A nanobody against a bacterial DUF501 domain-containing protein

The surface that this nanobody covered on its target, a bacterial DUF501 domain-containing protein, was made of helix faces, a short stretch of strand and the loops around them. It mixed aromatic and aliphatic side chains with polar and charged ones. All structures and binding outcomes described here were predicted by computer, and none was measured.

Target sequence: MVSEYEMKILAEQLGRLPREVRAIERYCPLGHPQVIRVYPLIGEKPFPTLFWLTCPSLIQQISRLEYQGVIEIVERLVQVDVSFRARYHKDHRTYITERWAELSEDDRRWVEAKGLRLVFMERGIGGVRDWDTVKCLHMHYAHHQARENVIGRWLDDHYAIVECQAKS

Starting nanobody sequence: QVQLVESGGGLVQAGGSLRLSCAASRSSFSLFILGWYRQAPGKQRELVADINPFGNTKYADSVKGRFTIARDNAKNTAYLQMNSLKPEDTAVYYCNARNPYFPGEELWGQGTQVTVSS

Here is the predicted structure of the unmutated complex.
């Protein structure tokens, strides 16, 4: 359960109060929230994104990489590197499994009754229907910070992405 | 309830300039990507420029060096400065605001006509 104090910090980080936060999955070294897990159904609308970055510094760094063309680079890797693609597809399957398990039994029944099961079963990380494409880096980096993700690991291997840290 | 309002379109001679504005009526767009798209008759809508909350910008190749996107977060406003206009820039220009971190938070303006005469 996220405290009222932590919700205030998240609201400052995001510029608005986030809805359906289930947990803070990672704190930066200074103790600030960095990744949250959210419920993937908000007000009867599917929200297929399970993990979100909240640290303004990480958001800025990842946004810079997106605008430098890094999405196109990693998408090319998915399309030409068989091993990278296999790991990427496994990340989608793992993410989909966890997202489905996050729903309550009542909400799973509701989703099935409304014909929305395929949104939850086929939309990968970042909402992609085609798992050979990459829509954003933010969702992959959030997943990497909370679990394992090949794109997020690749970003850490190729760029100096820095978490907030205590002064030394 | 939240609406995007475009202004600044019109008729201009080739080589001229226009400045488009897009203002939000209510909410802060501080985490939104703000952008301009255009659609010429018989063509698909295409991205012209966008700008993220941190000032990073992206431009279509056809407008690089001629157009500049800017934002003023205090006014919840995006600007598109269009210089050295060409007849092929003639289109309806649409303002867009989207939040990639909160699905369903995408807004479009009604569009403003830009016509460049030769």
């Amino acid at each position: 359960m996220v405290s009222e104090y932590e919700m205030k910090i998240l609201a400052e980080q995001l510029g608005r109060l986030p809805r359906e936060v289930r947990a803070i999955e990672r704190y930066c070294p200074l103790g600030h929230p960095q990744v949250i897990r959210v419920y993937p159904l908000i007000g009867e609308k599917p929200f297929p994104t399970l993990f979100w970055l909240t640290c303004p510094s990480l958001i800025q760094q990842i946004s810079r990489l997106e605008y430098q063309g890094v999405i196109e680079i990693v998408e090319r890797l998915v399309q030409v590197d068989v091993s990278f693609r296999a790991r990427y597809h496994k990340d989608h399957r793992t993410y989909i499994t966890e997202r489905w398990a996050e729903l309550s039994e009542d909400d799973r029944r509701w989703v099935e009754a409304k014909g929305l099961r395929l949104v939850f079963m086929e939309r990968g990380i970042g909402g992609v229907r085609d798992w050979d494409t990459v829509k954003c880096l933010h969702m992959h980096y959030a997943h990497h910070q909370a679990r394992e993700n090949v794109i997020g690991r690749w970003l850490d291997d190729h760029y100096a992405i820095v978490e907030c840290q205590a002064k030394s | 309830q939240v609406q995007l309002v475009e202004s600044g379109g019109g008729l201009v001679q080739a080589g001229g300039s226009l400045r488009l504005s897009c203002a939000a009526s209510r909410s802060s767009f501080s985490l939104f990507i703000l952008g301009w798209y255009r659609q010429a008759p018989g063509k698909q809508r295409e991205l012209v420029a966008d700008i993220n909350p941190f000032g990073n910008t992206k431009y279509a190749d056809s407008v690089k060096g001629r157009f500049t996107i800017a934002r003023d977060n205090a006014k919840n406003t995006a600007y598109l400065q269009m210089n050295s206009l060409k007849p092929e820039d003639t289109a309806v220009y649409y303002c867009n605001a989207r939040n990639p971190y909160f699905p369903g938070e995408e807004l479009w303006g009604q569009g403003t006509q830009v016509t460049v005469s030769s």

Residues were numbered sequentially along each chain, without an antibody numbering scheme. At the start, Leu31 in the nanobody's CDR1 loop lay against target Leu14. In CDR2, Asp50, Asn52, Asn56 and Lys58 surrounded target Tyr67, while Phe54 rested on target Ile59, Gln60 and Ser63. In CDR3, Tyr101, Phe102, Pro103 and Glu105 together reached target Arg16, Trp52, Ile59 and His138. A script chose the mutations and made each variant from the best design so far.

F102Q/P103Y/E105Y, when placed in the starting design, seemed unfavorable to predicted binding. Nanobody Phe102 and Pro103 had both touched target Trp52, Phe102 had also met target Arg16, and Glu105 had formed a salt bridge with that arginine. The variant could not be placed reliably on the target. Removing nonpolar contact and a charge pair together was a plausible cause, and the starting design was kept.

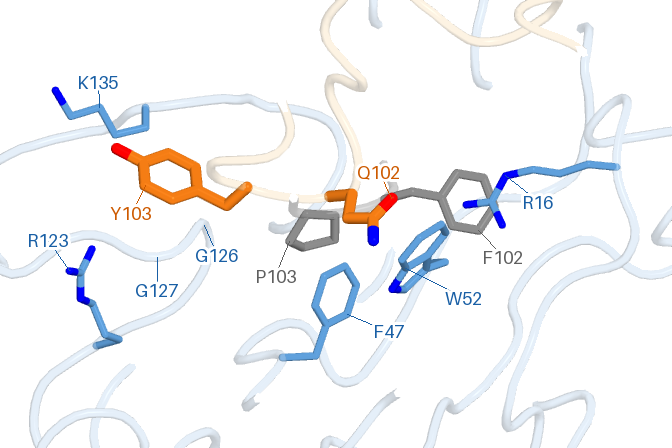
P103Y and F102Q near target Arg16, Phe47 and Trp52, with the old side chains in gray, the new ones in orange and the target's residues in blue. Each close-up shows one of several predicted models, with close polar atoms joined by dashes; the text goes by what most predictions agree on, which may be fewer bonds.

D50S/K58G/Y101R appeared to leave predicted affinity for the target lower than in the starting design. Nanobody Asp50 had hydrogen-bonded to target Tyr67, with Lys58 lying against the same residue, and Tyr101 had touched target Ile59 and hydrogen-bonded to target His138. Serine and glycine probably offered the target tyrosine too little, but the variant's position was uncertain and the three effects could not be separated. It was discarded.

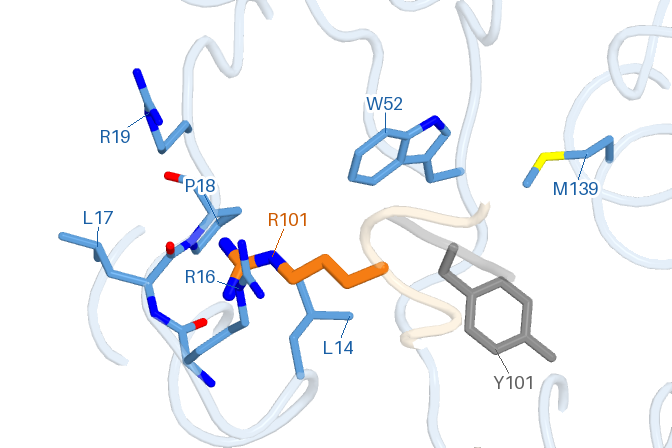
Y101R, with the variant laid onto the earlier design's pose, near target Leu14, Arg16, Trp52 and Met139.

As a result of L31Y, modelled affinity toward the target was lost. Nanobody Leu31 had made an aliphatic contact with target Leu14, and no dependable arrangement emerged with tyrosine in its place. The larger, flatter, partly polar side chain may have fitted that spot poorly, and leucine stayed.

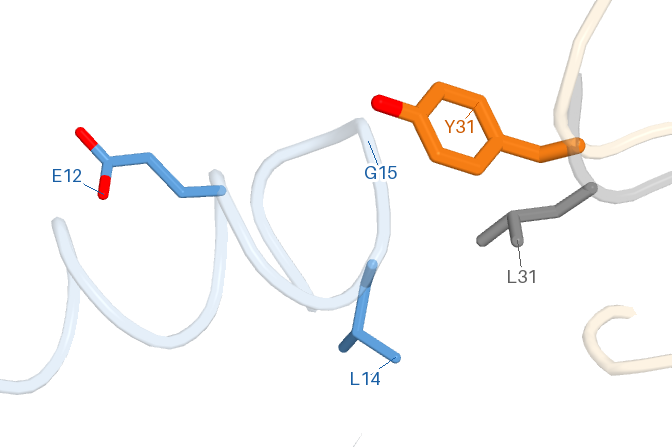
L31Y beside target Glu12, Leu14 and Gly15.

Y101N, made in the starting design, seemed favorable to computed binding. Nanobody Tyr101 had lain against target Ile59 and His138 and hydrogen-bonded to the histidine, whereas Asn101 touched target Leu14 instead. This exchange of contacts did not by itself explain the gain, although a small amide may have been easier to accommodate than a bulky ring. The variant became the best design so far.

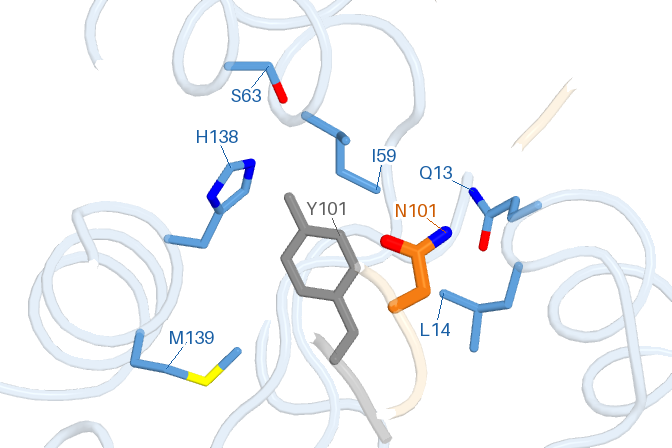
Y101N among target Leu14, Ile59, His138 and Met139.

S28D/N101Q/F102L appeared to leave predicted affinity much higher than that of the Y101N design. Nanobody Ser28 had lacked a steady partner, but Asp28 lay against target Arg16 and formed a salt bridge with it. Gln101, one methylene longer than asparagine, left target Leu14 for Trp52, Leu53 and His138. It hydrogen-bonded to the backbone of target Leu53 and made a backbone hydrogen bond to target Thr49. Nanobody Leu102 kept the phenylalanine's contacts with target Arg16 and Trp52, and exchanged those with Leu14 and Pro18 for Phe47.

Elsewhere, nanobody Pro100 met target Cys136, and nanobody Arg26 came close to the similarly charged target Arg16. An amide long enough to reach the target's backbone could well have anchored CDR3, but the credit belonged to the three mutations jointly. All were carried forward in the new best design so far.

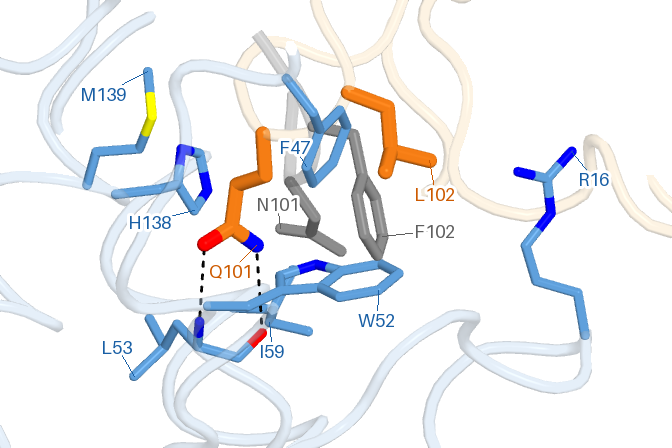
N101Q and F102L, with the old binder laid onto the new pose, near target Phe47, Trp52, Leu53 and His138.

With L31I/N56E/L102A, predicted affinity was lost relative to the best design so far. Nanobody Ile31 touched target Arg16 in place of Leu14, and Glu56 stayed on target Tyr67 while adding a salt bridge to target Arg64. Ala102 kept target Trp52 but no longer reached Arg16 or Phe47. Nanobody Pro103 gained target Met139 as Pro100 left target Cys136. The new charge pair apparently did not make up for the lost leucine contacts, and the variant was dropped.

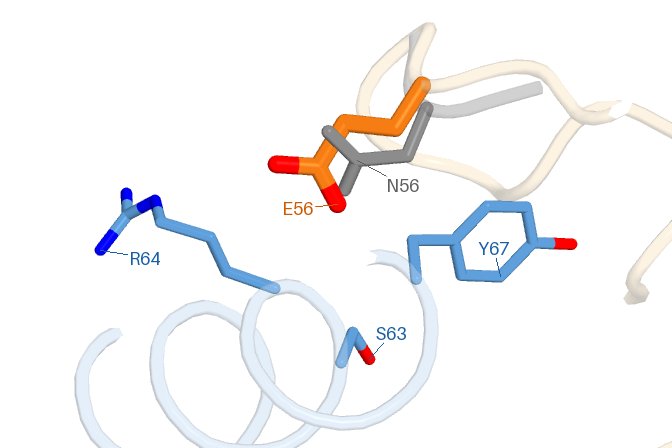
N56E near target Ser63, Arg64 and Tyr67.

F29V/F32N/D50F, when placed in the best design so far, seemed strongly unfavorable to modelled binding. Nanobody Phe29 and Phe32 had only grazed target Arg16, while Asp50 had hydrogen-bonded to target Tyr67. No trustworthy complex was obtained. A phenylalanine side chain could not supply that hydrogen bond, and the two CDR1 rings may have supported their own loop, so either loss could have mattered.

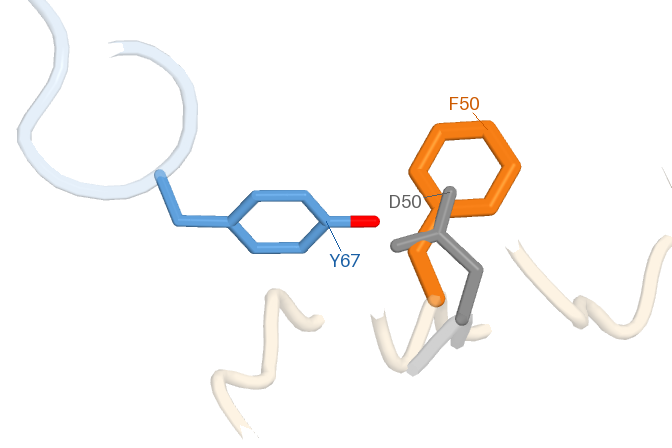
D50F beside target Tyr67, with the variant laid onto the earlier design's pose.

S27Y appeared to leave computed affinity much lower. Nanobody Ser27 had made only faint contact with target Gly15, whereas Tyr27 lay against target Arg16 and hydrogen-bonded to it. However, nanobody Asp28 lost both its packing and its salt bridge with that arginine, and nanobody Arg26 was no longer near it. The tyrosine seemed to have displaced a more useful partner, and serine was retained.

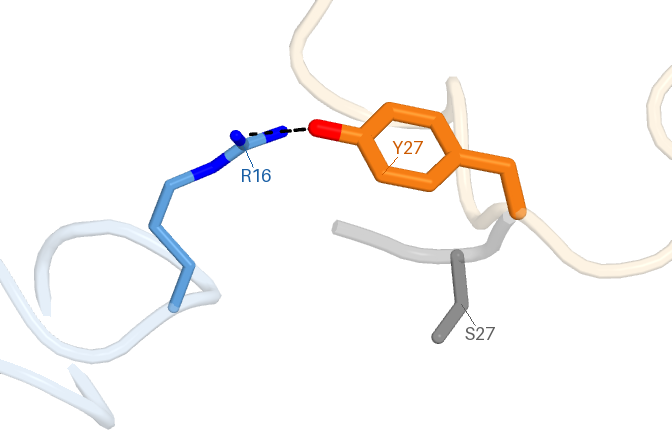
S27Y beside target Arg16.

As a result of R26E, a great deal of predicted affinity was lost. Nanobody Arg26 had been close to target Arg16, so reversing its charge might have been expected to help. Yet Glu26 found no steady partner, and nanobody Asp28 stopped lying against the target arginine. These small changes did not fully explain so large a drop. Arg26 stayed.

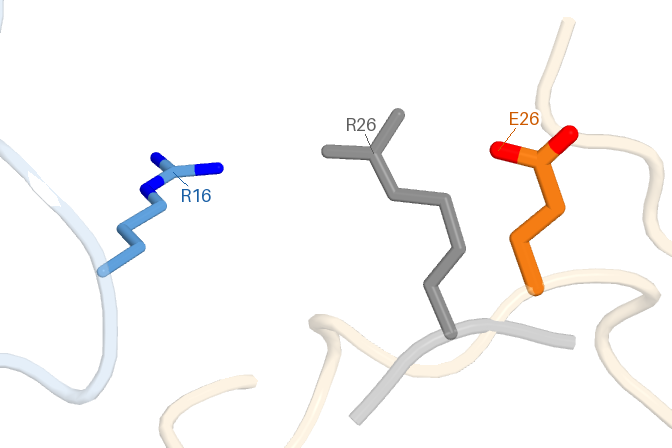
R26E and target Arg16.

F32D/I33T/P100T seemed very unfavorable to predicted binding in the best design so far. Nanobody Asp32 formed a salt bridge with target Arg16, which Phe32 had only brushed, but Asp28 lost its hold on that arginine and Arg26 was no longer close to it. Thr33, like the isoleucine before it, scarcely reached target Tyr67. Thr100 gave up the proline's contact with target Cys136 for slight ones with target His138 and Met139. The salt bridge had in effect only moved, and removing proline may have loosened CDR3. None of the three was kept.

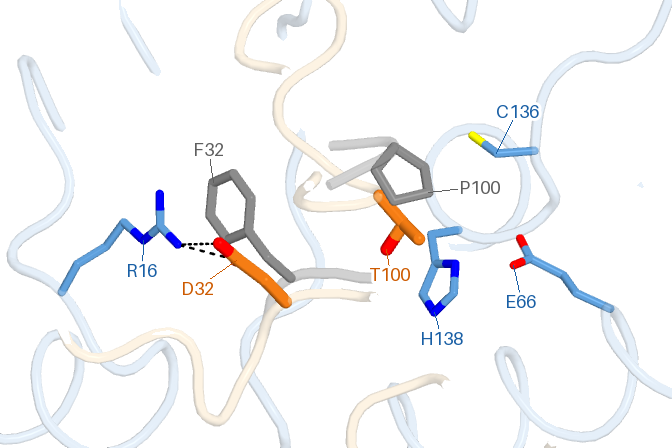
P100T and F32D with target Arg16, Glu66, Cys136 and His138.

D50S on its own appeared to leave modelled affinity far lower. Nanobody Asp50 had both touched and hydrogen-bonded to target Tyr67, and with serine there the nanobody had no well-defined place on the target. The shorter, neutral side chain was probably a poor substitute for a carboxylate as the tyrosine's partner. This agreed with both earlier variants that had replaced Asp50, and the aspartate remained.

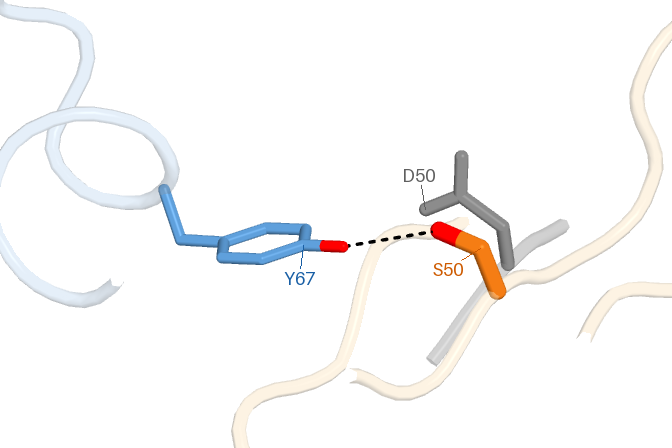
D50S beside target Tyr67.

Through Q101H, much of the expected affinity toward the target was lost. Nanobody Gln101 had hydrogen-bonded to target Thr49 and Leu53 while nestling against Trp52 and His138. The histidine variant's structure was too uncertain to show new contacts. Taken with the earlier gain from replacing tyrosine with asparagine, this suggested that the position suited an amide better than a rigid ring. Glutamine was kept.

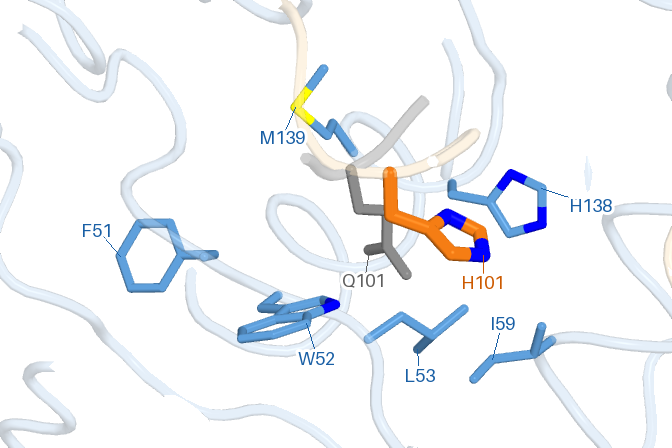
Q101H, with the variant laid onto the earlier design's pose, among target Trp52, Leu53, Ile59 and His138.

G104L, when placed in the best design so far, seemed favorable to predicted binding. Nanobody Gly104 had made no lasting contact, whereas Leu104 lay against target Pro46, Pro48 and Arg123. Its neighbor Pro103 also settled onto target Gly126 and Gly127. Proline rings and the stem of an arginine offered nonpolar surface, which leucine apparently covered without displacing another nanobody residue. This variant became the best design so far.

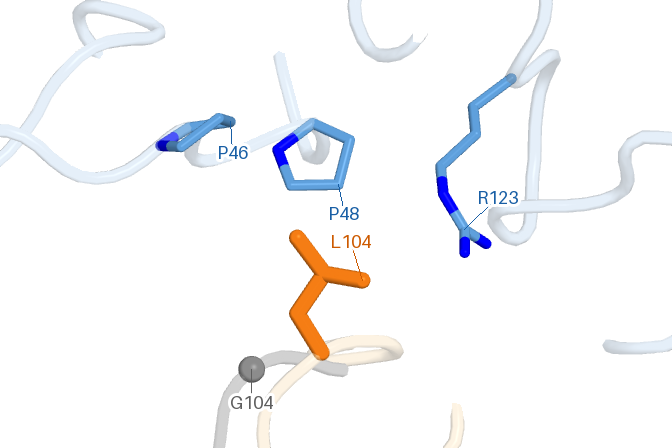
G104L with target Pro46, Pro48 and Arg123.

F54H appeared to leave computed affinity lower than that of the G104L design. Nanobody Phe54 had spanned target Ile59, Gln60 and Ser63, but His54 touched only Gln60. Nanobody Asp28 also lost its contact with target Arg16, which in the G104L design included a backbone hydrogen bond. The smaller, more polar ring probably covered the helix less well, and phenylalanine stayed.

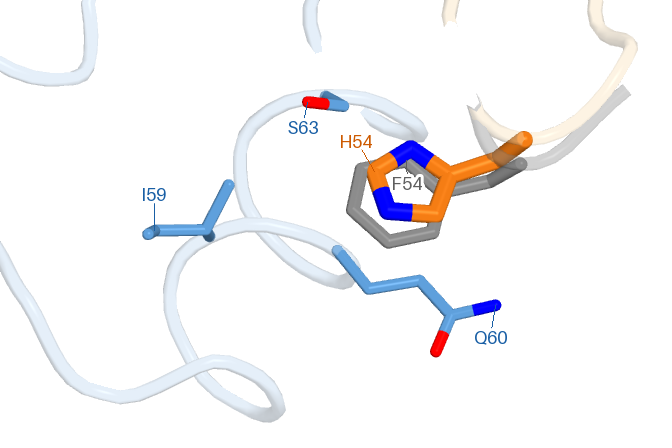
F54H near target Ile59, Gln60 and Ser63.

As a result of I33R, predicted affinity fell sharply. Nanobody Ile33 had hardly met target Tyr67, while Arg33 lay against it, hydrogen-bonded to it and formed a salt bridge with target Glu66. The only contact lost was the backbone hydrogen bond between nanobody Asp28 and target Arg16, so the contacts did not account for the size of the drop. Fitting a long, charged side chain into the interface may have cost more than its bonds returned. The mutation was not kept.

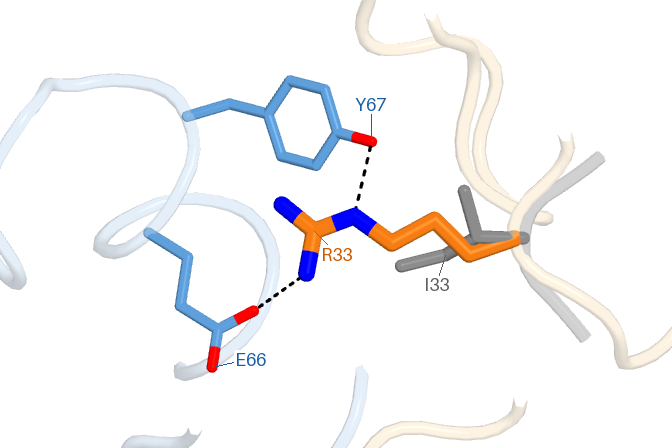
I33R beside target Glu66 and Tyr67.

P100L seemed unfavorable to modelled binding in the best design so far. Nanobody Pro100 had rested on target Cys136 and His138. Leu100 exchanged Cys136 for target Ile59 and added a backbone hydrogen bond to His138, while nanobody Leu102 gained target Thr49 and Pro103 gained target Lys135. Against this, Pro103 left target Gly126, and the backbone hydrogen bonds from nanobody Gln101 to target Thr49 and from Asp28 to target Arg16 disappeared. Proline's rigidity may have held the loop in a better shape, and it was retained.

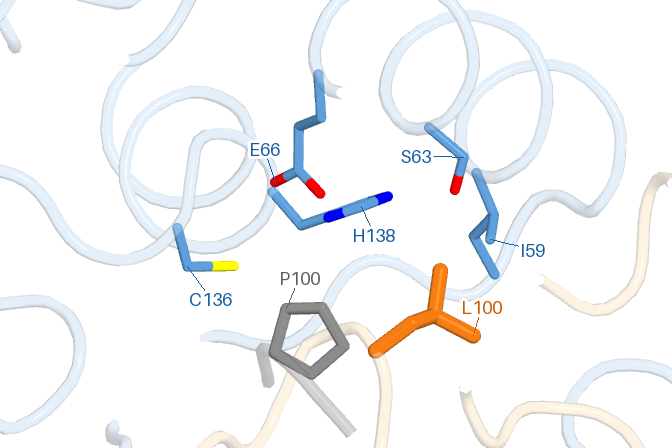
P100L among target Ile59, Ser63, Cys136 and His138.

The best design overall was the one produced by G104L. It differed from the start by S28D/Y101Q/F102L/G104L and was predicted to bind far better, with a confidently modelled interface.

Final nanobody sequence: QVQLVESGGGLVQAGGSLRLSCAASRSDFSLFILGWYRQAPGKQRELVADINPFGNTKYADSVKGRFTIARDNAKNTAYLQMNSLKPEDTAVYYCNARNPQLPLEELWGQGTQVTVSS

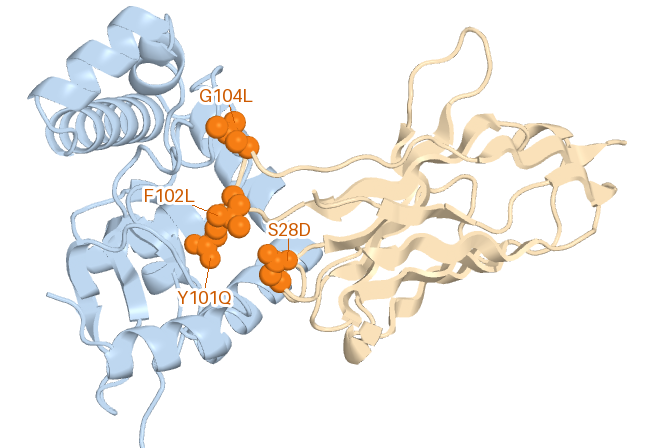
The whole final complex, with the target in pale blue, the nanobody in pale orange and the side chains changed by S28D/Y101Q/F102L/G104L as orange spheres.

For this target, the predictions favored a largely nonpolar CDR3 built around a hydrogen-bonding amide. Nanobody Gln101 bonded to target Thr49 and Leu53, with Pro100 beside it on target Cys136 and His138. Leu102 covered target Phe47 and Trp52, Pro103 lay on target Gly126 and Gly127, and Leu104 covered target Pro46, Pro48 and Arg123. In CDR2 they favored Asp50 as a partner for target Tyr67, surrounded by Asn52, Asn56 and Lys58, and a nonpolar ring at position 54. They also favored nanobody Leu31 against target Leu14, and the acidic Asp28 and Glu105 by target Arg16, although the contributions of Asp28, Leu102, Pro103 and Glu105 were never isolated.

The predictions disfavored aromatic rings at nanobody positions 27, 31 and 101, arginine at 33, glutamate at 26, and the tested replacements of Asp50 and Pro100. An added salt bridge or hydrogen bond was a poor guide to predicted affinity on its own, particularly when it came at the expense of existing contacts with target Arg16 or Thr49.